User: The target is a PIN domain nuclease from the Bacteroidota/Chlorobiota group.

Target sequence: MIAADTNILARFLVRDVEEQARKVKELVDNGAILYINEVVLSELSWVIQKMYGYTKEEFVWAIDFLFETEGFYFFDQVIVKRALSDFLNTTADFSDCLINQININQGVETITFDKKASKLKGMQLLK

Starting minibinder: DDDEDFDDFDFDDFLAEVDDADDLAALARLFDRLMRVLKKAARRDGRPVSERSLDRFQQWVEIFLLSDDTERNIRSAARTIKKFARRMRELLSQ

Predicted starting complex, target first:
Amino acid sequence: MIAADTNILARFLVRDVEEQARKVKELVDNGAILYINEVVLSELSWVIQKMYGYTKEEFVWAIDFLFETEGFYFFDQVIVKRALSDFLNTTADFSDCLINQININQGVETITFDKKASKLKGMQLLK
Amino acid sequence: DDDEDFDDFDFDDFLAEVDDADDLAALARLFDRLMRVLKKAARRDGRPVSERSLDRFQQWVEIFLLSDDTERNIRSAARTIKKFARRMRELLSQ
């Protein structure tokens, strides 16, 4: 098992540099397992939406695609799935959805100054 | 008139056909049929998914459809197509 940096995942999904996308595909086809941590996943959501113009729904589909692709291992699939669901059902950024679900899994609530994030179950606005 | 549309598309039968597919060529034909139905539905006003989004998903699935006919690649393509079909049924039936 080896860890994937954000640009590895972006190349595989966006395929804007075909040779690099092919190299990632070959690595996975040869039996490599790419570990995706929470920091990389949060950065990926920003990169593909803001730099590549993907919609919220397209980001969710990209992660769902990775779940169905052998060779990708997330830090916690349950946390990620819950964060994706919150992302689709609210106006909160994906990073806030991920922070919230990680903290819920630790048995703690999250405080925030962000009104959009405070709409998430498990987050409270600090007034 | 002769084209399948979303309202007439039997998703349960489609999912069963995907499970029965023996190679990537069979999956590619099933996927092309699904994509035609979904793109037609996406052209309708007020739908929650666009043709551009469907083109991006099509590009991802085609990664597997152009690979070698290994059991791994067939299973991965089949799982991806089925999950996507179920999700599109949910979104476009609202």

All structures and binding outcomes here are predicted by computation, not measured.

The first mutant carries S53E and S67A. The binder's Ser53, in helix 3, hydrogen-bonds to target Glu58 and touches Trp61, while its loop residue Ser67 hydrogen-bonds to target Lys25. Will the target be bound less tightly?

Reply: Yes, less tightly in the prediction, and no reliable pose emerges. Glu53 may repel target Glu58, and alanine lacks the hydroxyl that reached Lys25, so either mutation could be responsible. The starting design stays.

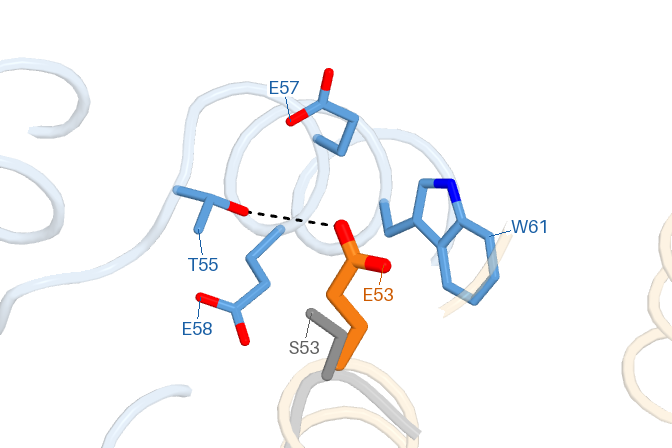
S53E near target Glu58 and Trp61, with the old side chain gray, the new one orange and target residues blue. Each close-up shows one of several predicted models, with close polar atoms joined by dashes; some don't hold up in repeat predictions, and the text doesn't count them.

User: The binder's Phe64, in helix 3, rests against target Lys25, Phe65 and Thr69. Does F64E improve binding, or is it a liability?

Reply: It's a predicted liability and is dropped. The binder's placement becomes uncertain, probably because a carboxylate is costly to bury where an aromatic ring sat.

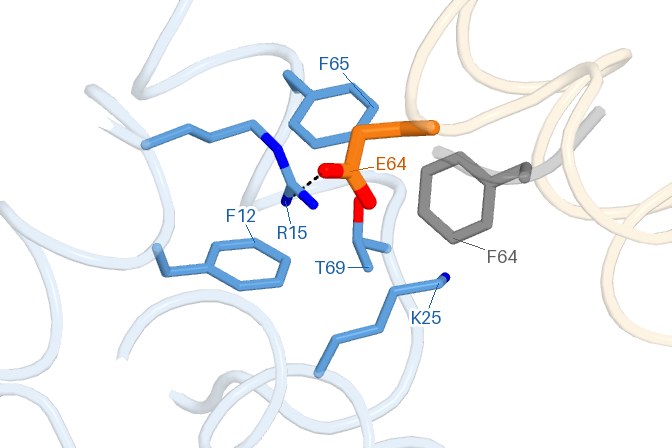
F64E beside target Lys25, Phe65 and Thr69.

User: In binder helix 3, Phe57 has no steady target contact, Gln59 leans on target Arg15, and Val61 grazes target Phe65. Is binding impaired by F57M, Q59F and V61I together?

Reply: Not at all; predicted binding is enhanced, and this becomes the best design so far. Met57 meets target Trp61, Phe59 makes a backbone hydrogen bond to Arg15, and Ile61 still only grazes Phe65. Elsewhere, the binder's Arg56 hydrogen-bonds to the backbone of target Tyr52, its Glu62 pairs with Arg15, and its Ile63 reaches Ala21. Flexible methionine may fit against the tryptophan more easily, but no mutation can be credited alone.

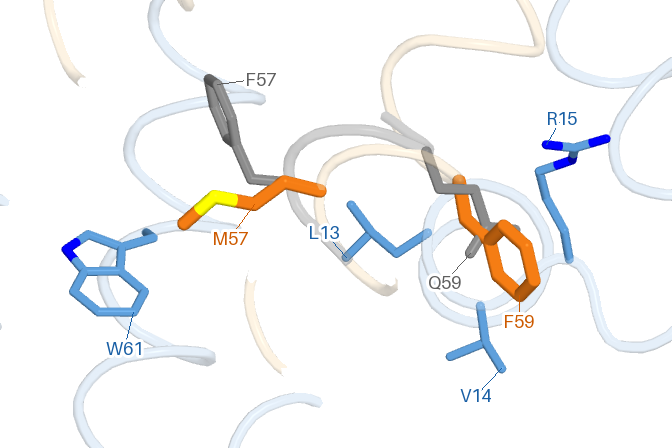
Q59F and F57M with target Val14, Arg15 and Trp61.

User: That Arg56, in helix 3, also lies along target Tyr54 and forms a salt bridge with Glu58. How is the thermodynamic favourability of binding affected by R56N?

Reply: It goes down sharply in the prediction, leaving no dependable pose. Asparagine is short and neutral, so it probably loses both the salt bridge and the reach along Tyr54.

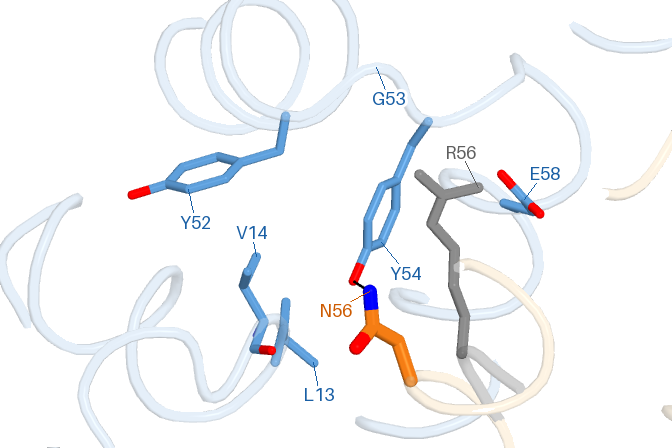
R56N near target Tyr52, Tyr54 and Glu58.

User: Back to the binder's Phe64, against target Lys25, Phe65 and Thr69. Will the target be bound less tightly after F64I?

Reply: Yes, far less tightly than by the best design so far, according to the model, which cannot place this mutant reliably. Since nonpolar isoleucine loses as well as charged glutamate, the site seems to need more than hydrophobicity, perhaps phenylalanine's flat shape.

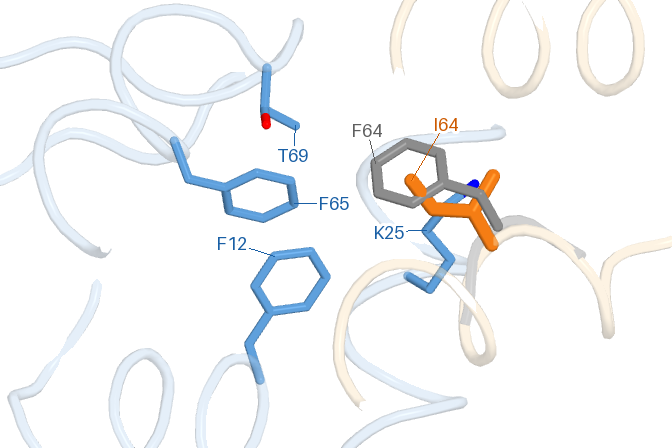
F64I laid onto the earlier design's pose, with target Lys25, Phe65 and Thr69.

User: In helix 3, the binder's Ser53 hydrogen-bonds to target Glu58, and its Leu66 touches Arg22 and makes a backbone hydrogen bond to it. Its Lys83, in helix 4, bonds to the backbone of target Glu68. Does combining S53L, L66K and K83R improve binding, or is it a liability?

Reply: It's a large predicted liability, with no trustworthy contacts to inspect. Leucine cannot replace the serine's hydrogen bond, and lysine may repel target Arg22, but the effects can't be separated.

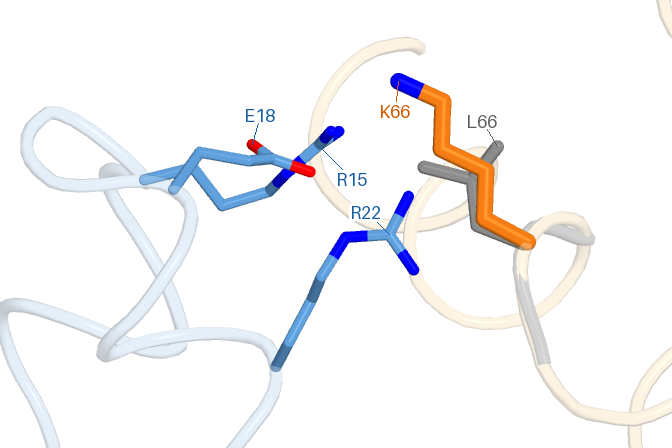
L66K laid onto the earlier design's pose, near target Glu18 and Arg22.

User: Along helix 3, the binder's Glu62 pairs with target Arg15, its Ile63 nestles among Phe12, Arg15, Ala21 and Lys25, and its Phe64 meets Phe65. Is binding impaired by E62I, I63M and F64Y?

Reply: Yes, modelled binding is severely impaired, and the pose is unresolved. A lost charge pair, a reshaped hydrophobic contact and a possibly buried hydroxyl could each contribute.

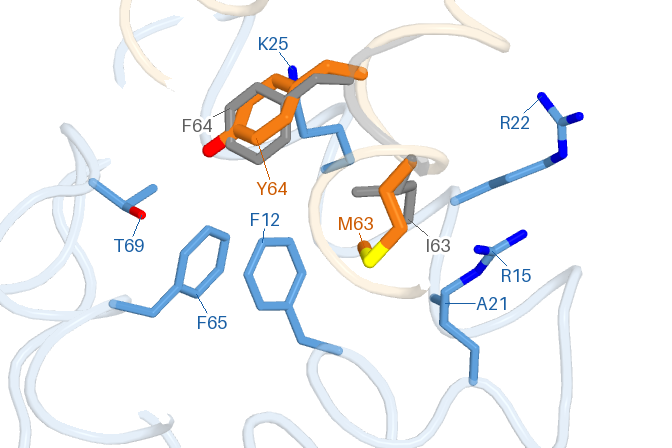
I63M and F64Y laid onto the earlier design's pose, with target Phe12, Arg15, Lys25 and Phe65.

User: The binder's Arg56 pairs with target Glu58, and its Phe64 sits against target Phe65. How do R56E and F64Y affect the thermodynamic favourability of binding?

Reply: It is predicted to fall steeply, and no clear docking is found. Reversing the charge beside Glu58 probably causes repulsion. Tyr64 again appears in a losing mutant, but its own effect isn't isolated.

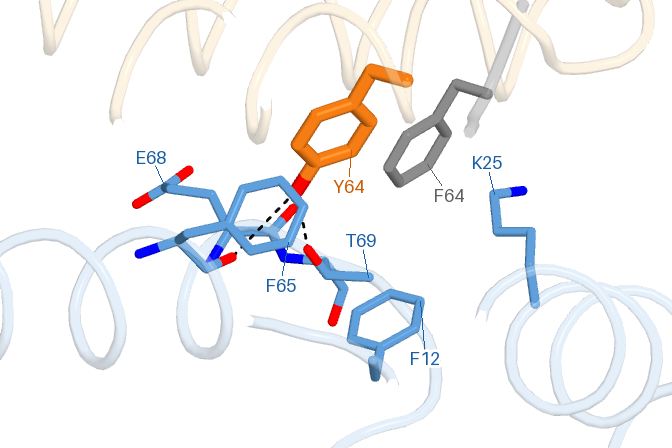
F64Y among target Lys25, Phe65 and Thr69.

User: The binder's Phe59 makes a backbone hydrogen bond to target Arg15, and its Ile63 fills the patch by Phe12 and Ala21. Will the target be bound less tightly after F59W and I63D?

Reply: Yes, much less tightly, the model suggests, without settling on a pose. Although target Arg15 and Lys25 are positive, this patch may mainly offer their nonpolar stems, a poor match for aspartate. Tryptophan's bulk could also matter.

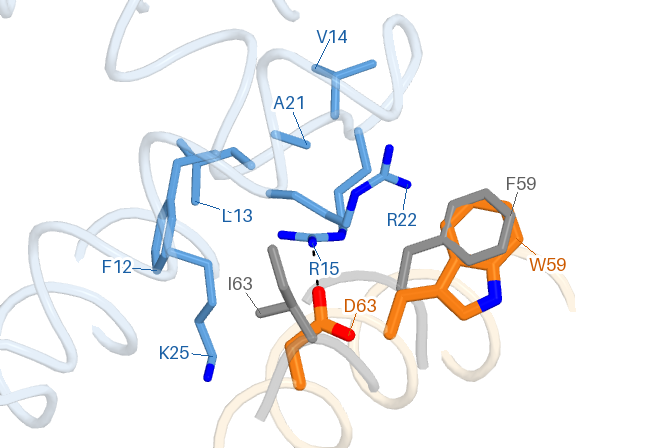
I63D and F59W with target Phe12, Arg15, Ala21 and Lys25.

User: The binder's Arg52, in helix 3, bonds to the backbone of target Gly53 and forms a salt bridge with Glu58. Does R52I, together with I63V at the patch by target Phe12, improve binding, or is it a liability?

Reply: It's a major liability in the prediction, and the arrangement is uncertain. Isoleucine cannot make arginine's polar contacts, and the smaller valine may underfill its patch. Either could explain the loss.

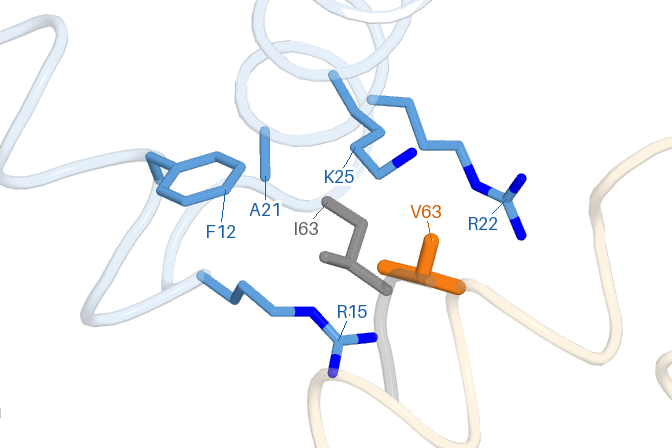
I63V laid onto the earlier design's pose, near target Phe12, Arg15, Ala21 and Lys25.

User: The binder's Leu66 contacts target Arg22, whereas its Ile74, in helix 4, has no steady target partner. Is binding impaired by L66G and I74V?

Reply: Yes, computed binding is impaired. Gly66 only brushes target Lys25, and Val74 remains unengaged. The binder's Arg72 and Arg79 gain salt bridges to target Glu70 and Glu68, but its Glu62 loses Arg15, its Ile63 loses Ala21, and its Phe59 trades the Arg15 hydrogen bond for packing. Glycine may loosen helix 3 as well as removing a contact.

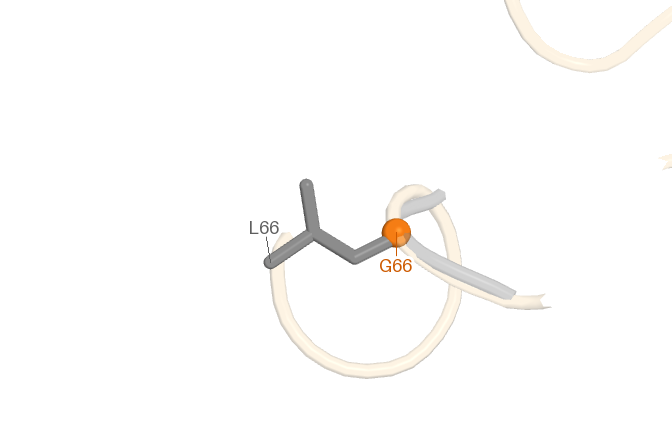
L66G with the old binder laid onto the new pose and no target residue close enough to draw.

User: The binder's Arg56 engages target Tyr52, Tyr54 and Glu58. How is the thermodynamic favourability of binding affected by R56Y?

Reply: It goes far down in the prediction, and the binder has no convincing placement. Tyrosine is large but uncharged, so it cannot form the salt bridge to Glu58, and its rigid ring may fit poorly where arginine could bend.

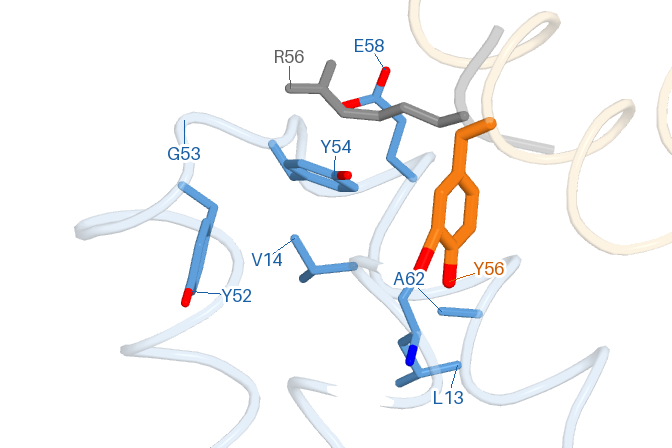
R56Y near target Tyr52, Tyr54 and Glu58.

User: The next mutant changes that same Arg56 along with the binder's Leu66, which rests on target Arg22. Will the target be bound less tightly after R56K and L66D?

Reply: Yes, less tightly in the model. Lys56 still lies against target Tyr54 and Glu58 but lacks the salt bridge and the Tyr52 hydrogen bond. Asp66 makes a backbone hydrogen bond to target Lys25 instead of Arg22, and the polar links from binder Phe59 and Glu62 to Arg15 disappear. Positive charge alone may not replace arginine's broad hydrogen-bonding group, though L66D clouds that inference.

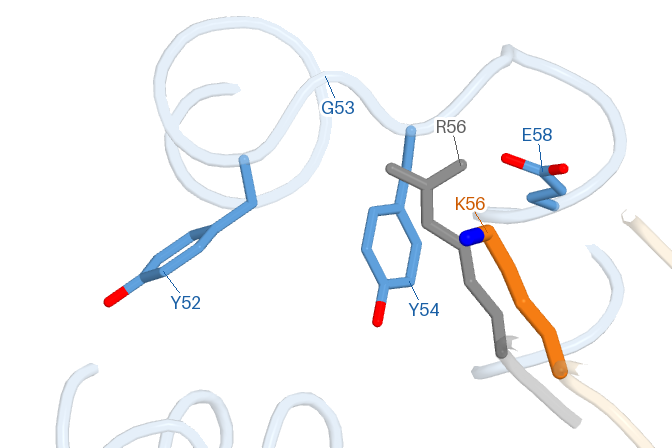
R56K with target Tyr52, Gly53, Tyr54 and Glu58.

User: The binder's Ser53 bonds to target Glu58, its Ile63 sits by target Phe12, and its Phe64 meets target Phe65. Does combining S53K, I63Y and F64W improve binding, or is it a liability?

Reply: It's a severe predicted liability, with no settled pose. Two enlarged neighbours may overcrowd the hydrophobic patch. Lysine complements Glu58 in charge but might be too long for serine's place, so the cause remains open.

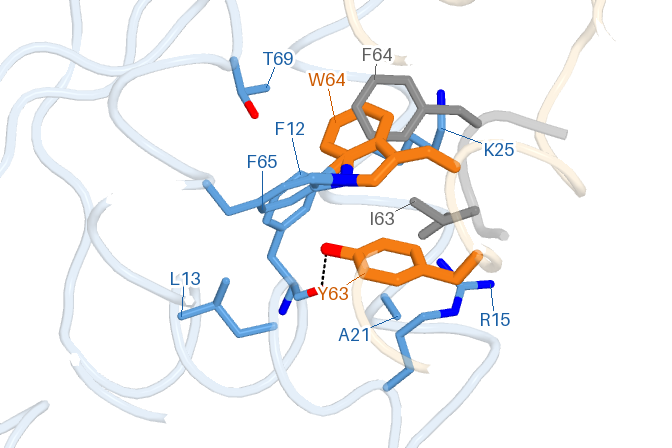
F64W and I63Y among target Phe12, Arg15, Lys25 and Phe65.

User: In binder helix 4, Ser76 has no lasting target contact, while Lys83 touches target Glu68 and hydrogen-bonds to its backbone. Is binding impaired by S76N and K83L?

Reply: Not at all; predicted binding is greatly enhanced, making this the best design so far. Asn76 lies against target Thr69 and Glu70 and hydrogen-bonds to the Glu70 backbone, while Leu83 rests on target Asp64 and Glu68. The binder's Ile63, Arg72 and Asn73 gain contacts with target Phe65, Glu70 and Lys25, respectively, although its Arg56 loses the Tyr52 bond, its Glu62 loses Arg15 and its Ile63 loses Ala21. Asparagine probably spans a gap that serine couldn't, and leucine may cover the acidic residues' carbon stems. Neither is tested alone.

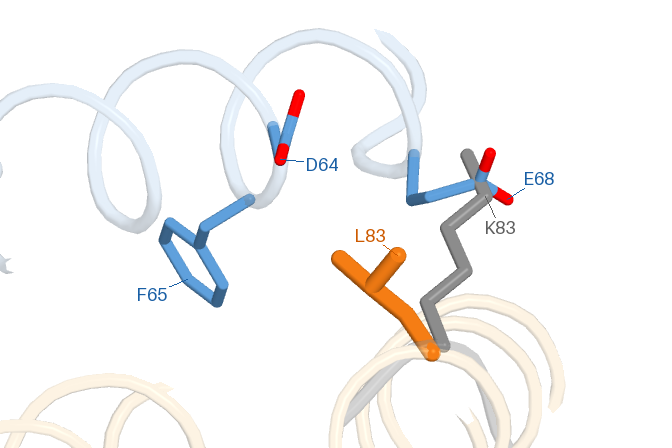
K83L with the old binder laid onto the new pose, beside target Asp64, Phe65 and Glu68.

User: The binder's Phe59 now leans on target Arg15, and its Asn76 bonds to the backbone of target Glu70. How do F59W and N76R affect the thermodynamic favourability of binding?

Reply: It is predicted to drop greatly. Trp59 keeps Arg15 and bonds to the backbone of target Phe12, while Arg76 leaves Thr69 and Glu70 for a salt bridge with target Asp29. Despite some gains elsewhere, the binder's Arg52, Trp60 and Ile63 lose target Gly53, Tyr54 and Phe65, respectively. The larger side chains may shift the interface at a cost the new bonds don't repay.

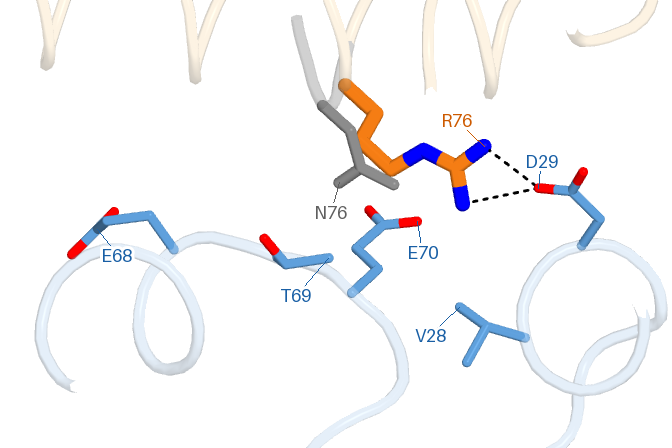
N76R near target Asp29, Thr69 and Glu70.

User: In the best design so far, the binder's Glu62, in helix 3, has no steady target partner. Will the target be bound less tightly after E62D?

Reply: No, more tightly in the prediction, so the mutation is kept. Asp62 only skims target Arg15. The binder's Phe59 gains target Val14 and its Phe84 gains target Phe65, while its Trp60 loses a hydrogen bond to the backbone of target Leu13. The helices may settle differently, but Asp62's own contacts don't explain the gain.

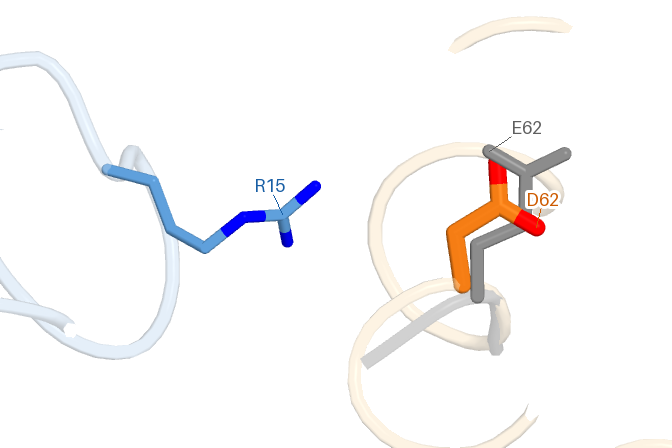
E62D beside target Arg15.

User: Which design is best overall?

Reply: The one carrying F57M, Q59F, V61I, E62D, S76N and K83L. It is predicted to bind far better than the start, with a confidently modelled interface.

Final sequence: DDDEDFDDFDFDDFLAEVDDADDLAALARLFDRLMRVLKKAARRDGRPVSERSLDRMQFWIDIFLLSDDTERNIRNAARTIKLFARRMRELLSQ

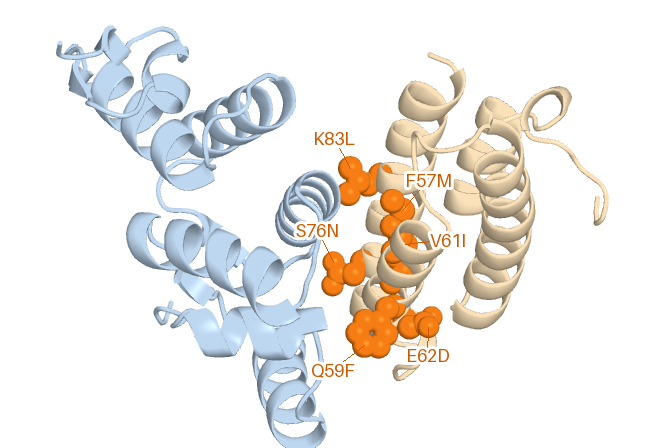
The whole final complex, with the target pale blue, the binder pale orange and side chains that differ from the start as orange spheres.

User: What does this target want from a binder?

Reply: The predictions favor a closely fitted hydrophobic centre on helix 3, where binder Trp60, Ile63 and Phe64 surround target Phe65, with binder Met57 on target Trp61 and binder Phe59 on target Val14 and Arg15. Phenylalanine at 64 is supported by single mutations, isoleucine at 63 only by combined ones, and Trp60 by its contacts alone.

Beside that centre, they favor binder Arg52, Ser53 and Arg56 as polar partners for target Glu58, with the clearest evidence for arginine at 56. On helix 4, they favor Asn76 and Leu83 together, one bonding to target backbone and the other supplying nonpolar contact, amid arginines that pair with target Asp64, Glu68 and Glu70. At binder position 62, they prefer aspartate to glutamate.

They disfavor a charged or branched aliphatic side chain at binder position 64 and a neutral one at 56. Less certainly, because the mutations come in groups, they argue against acids facing target Glu58, replacing binder Leu66, and extra bulk at binder positions 59, 63, 64 and 76.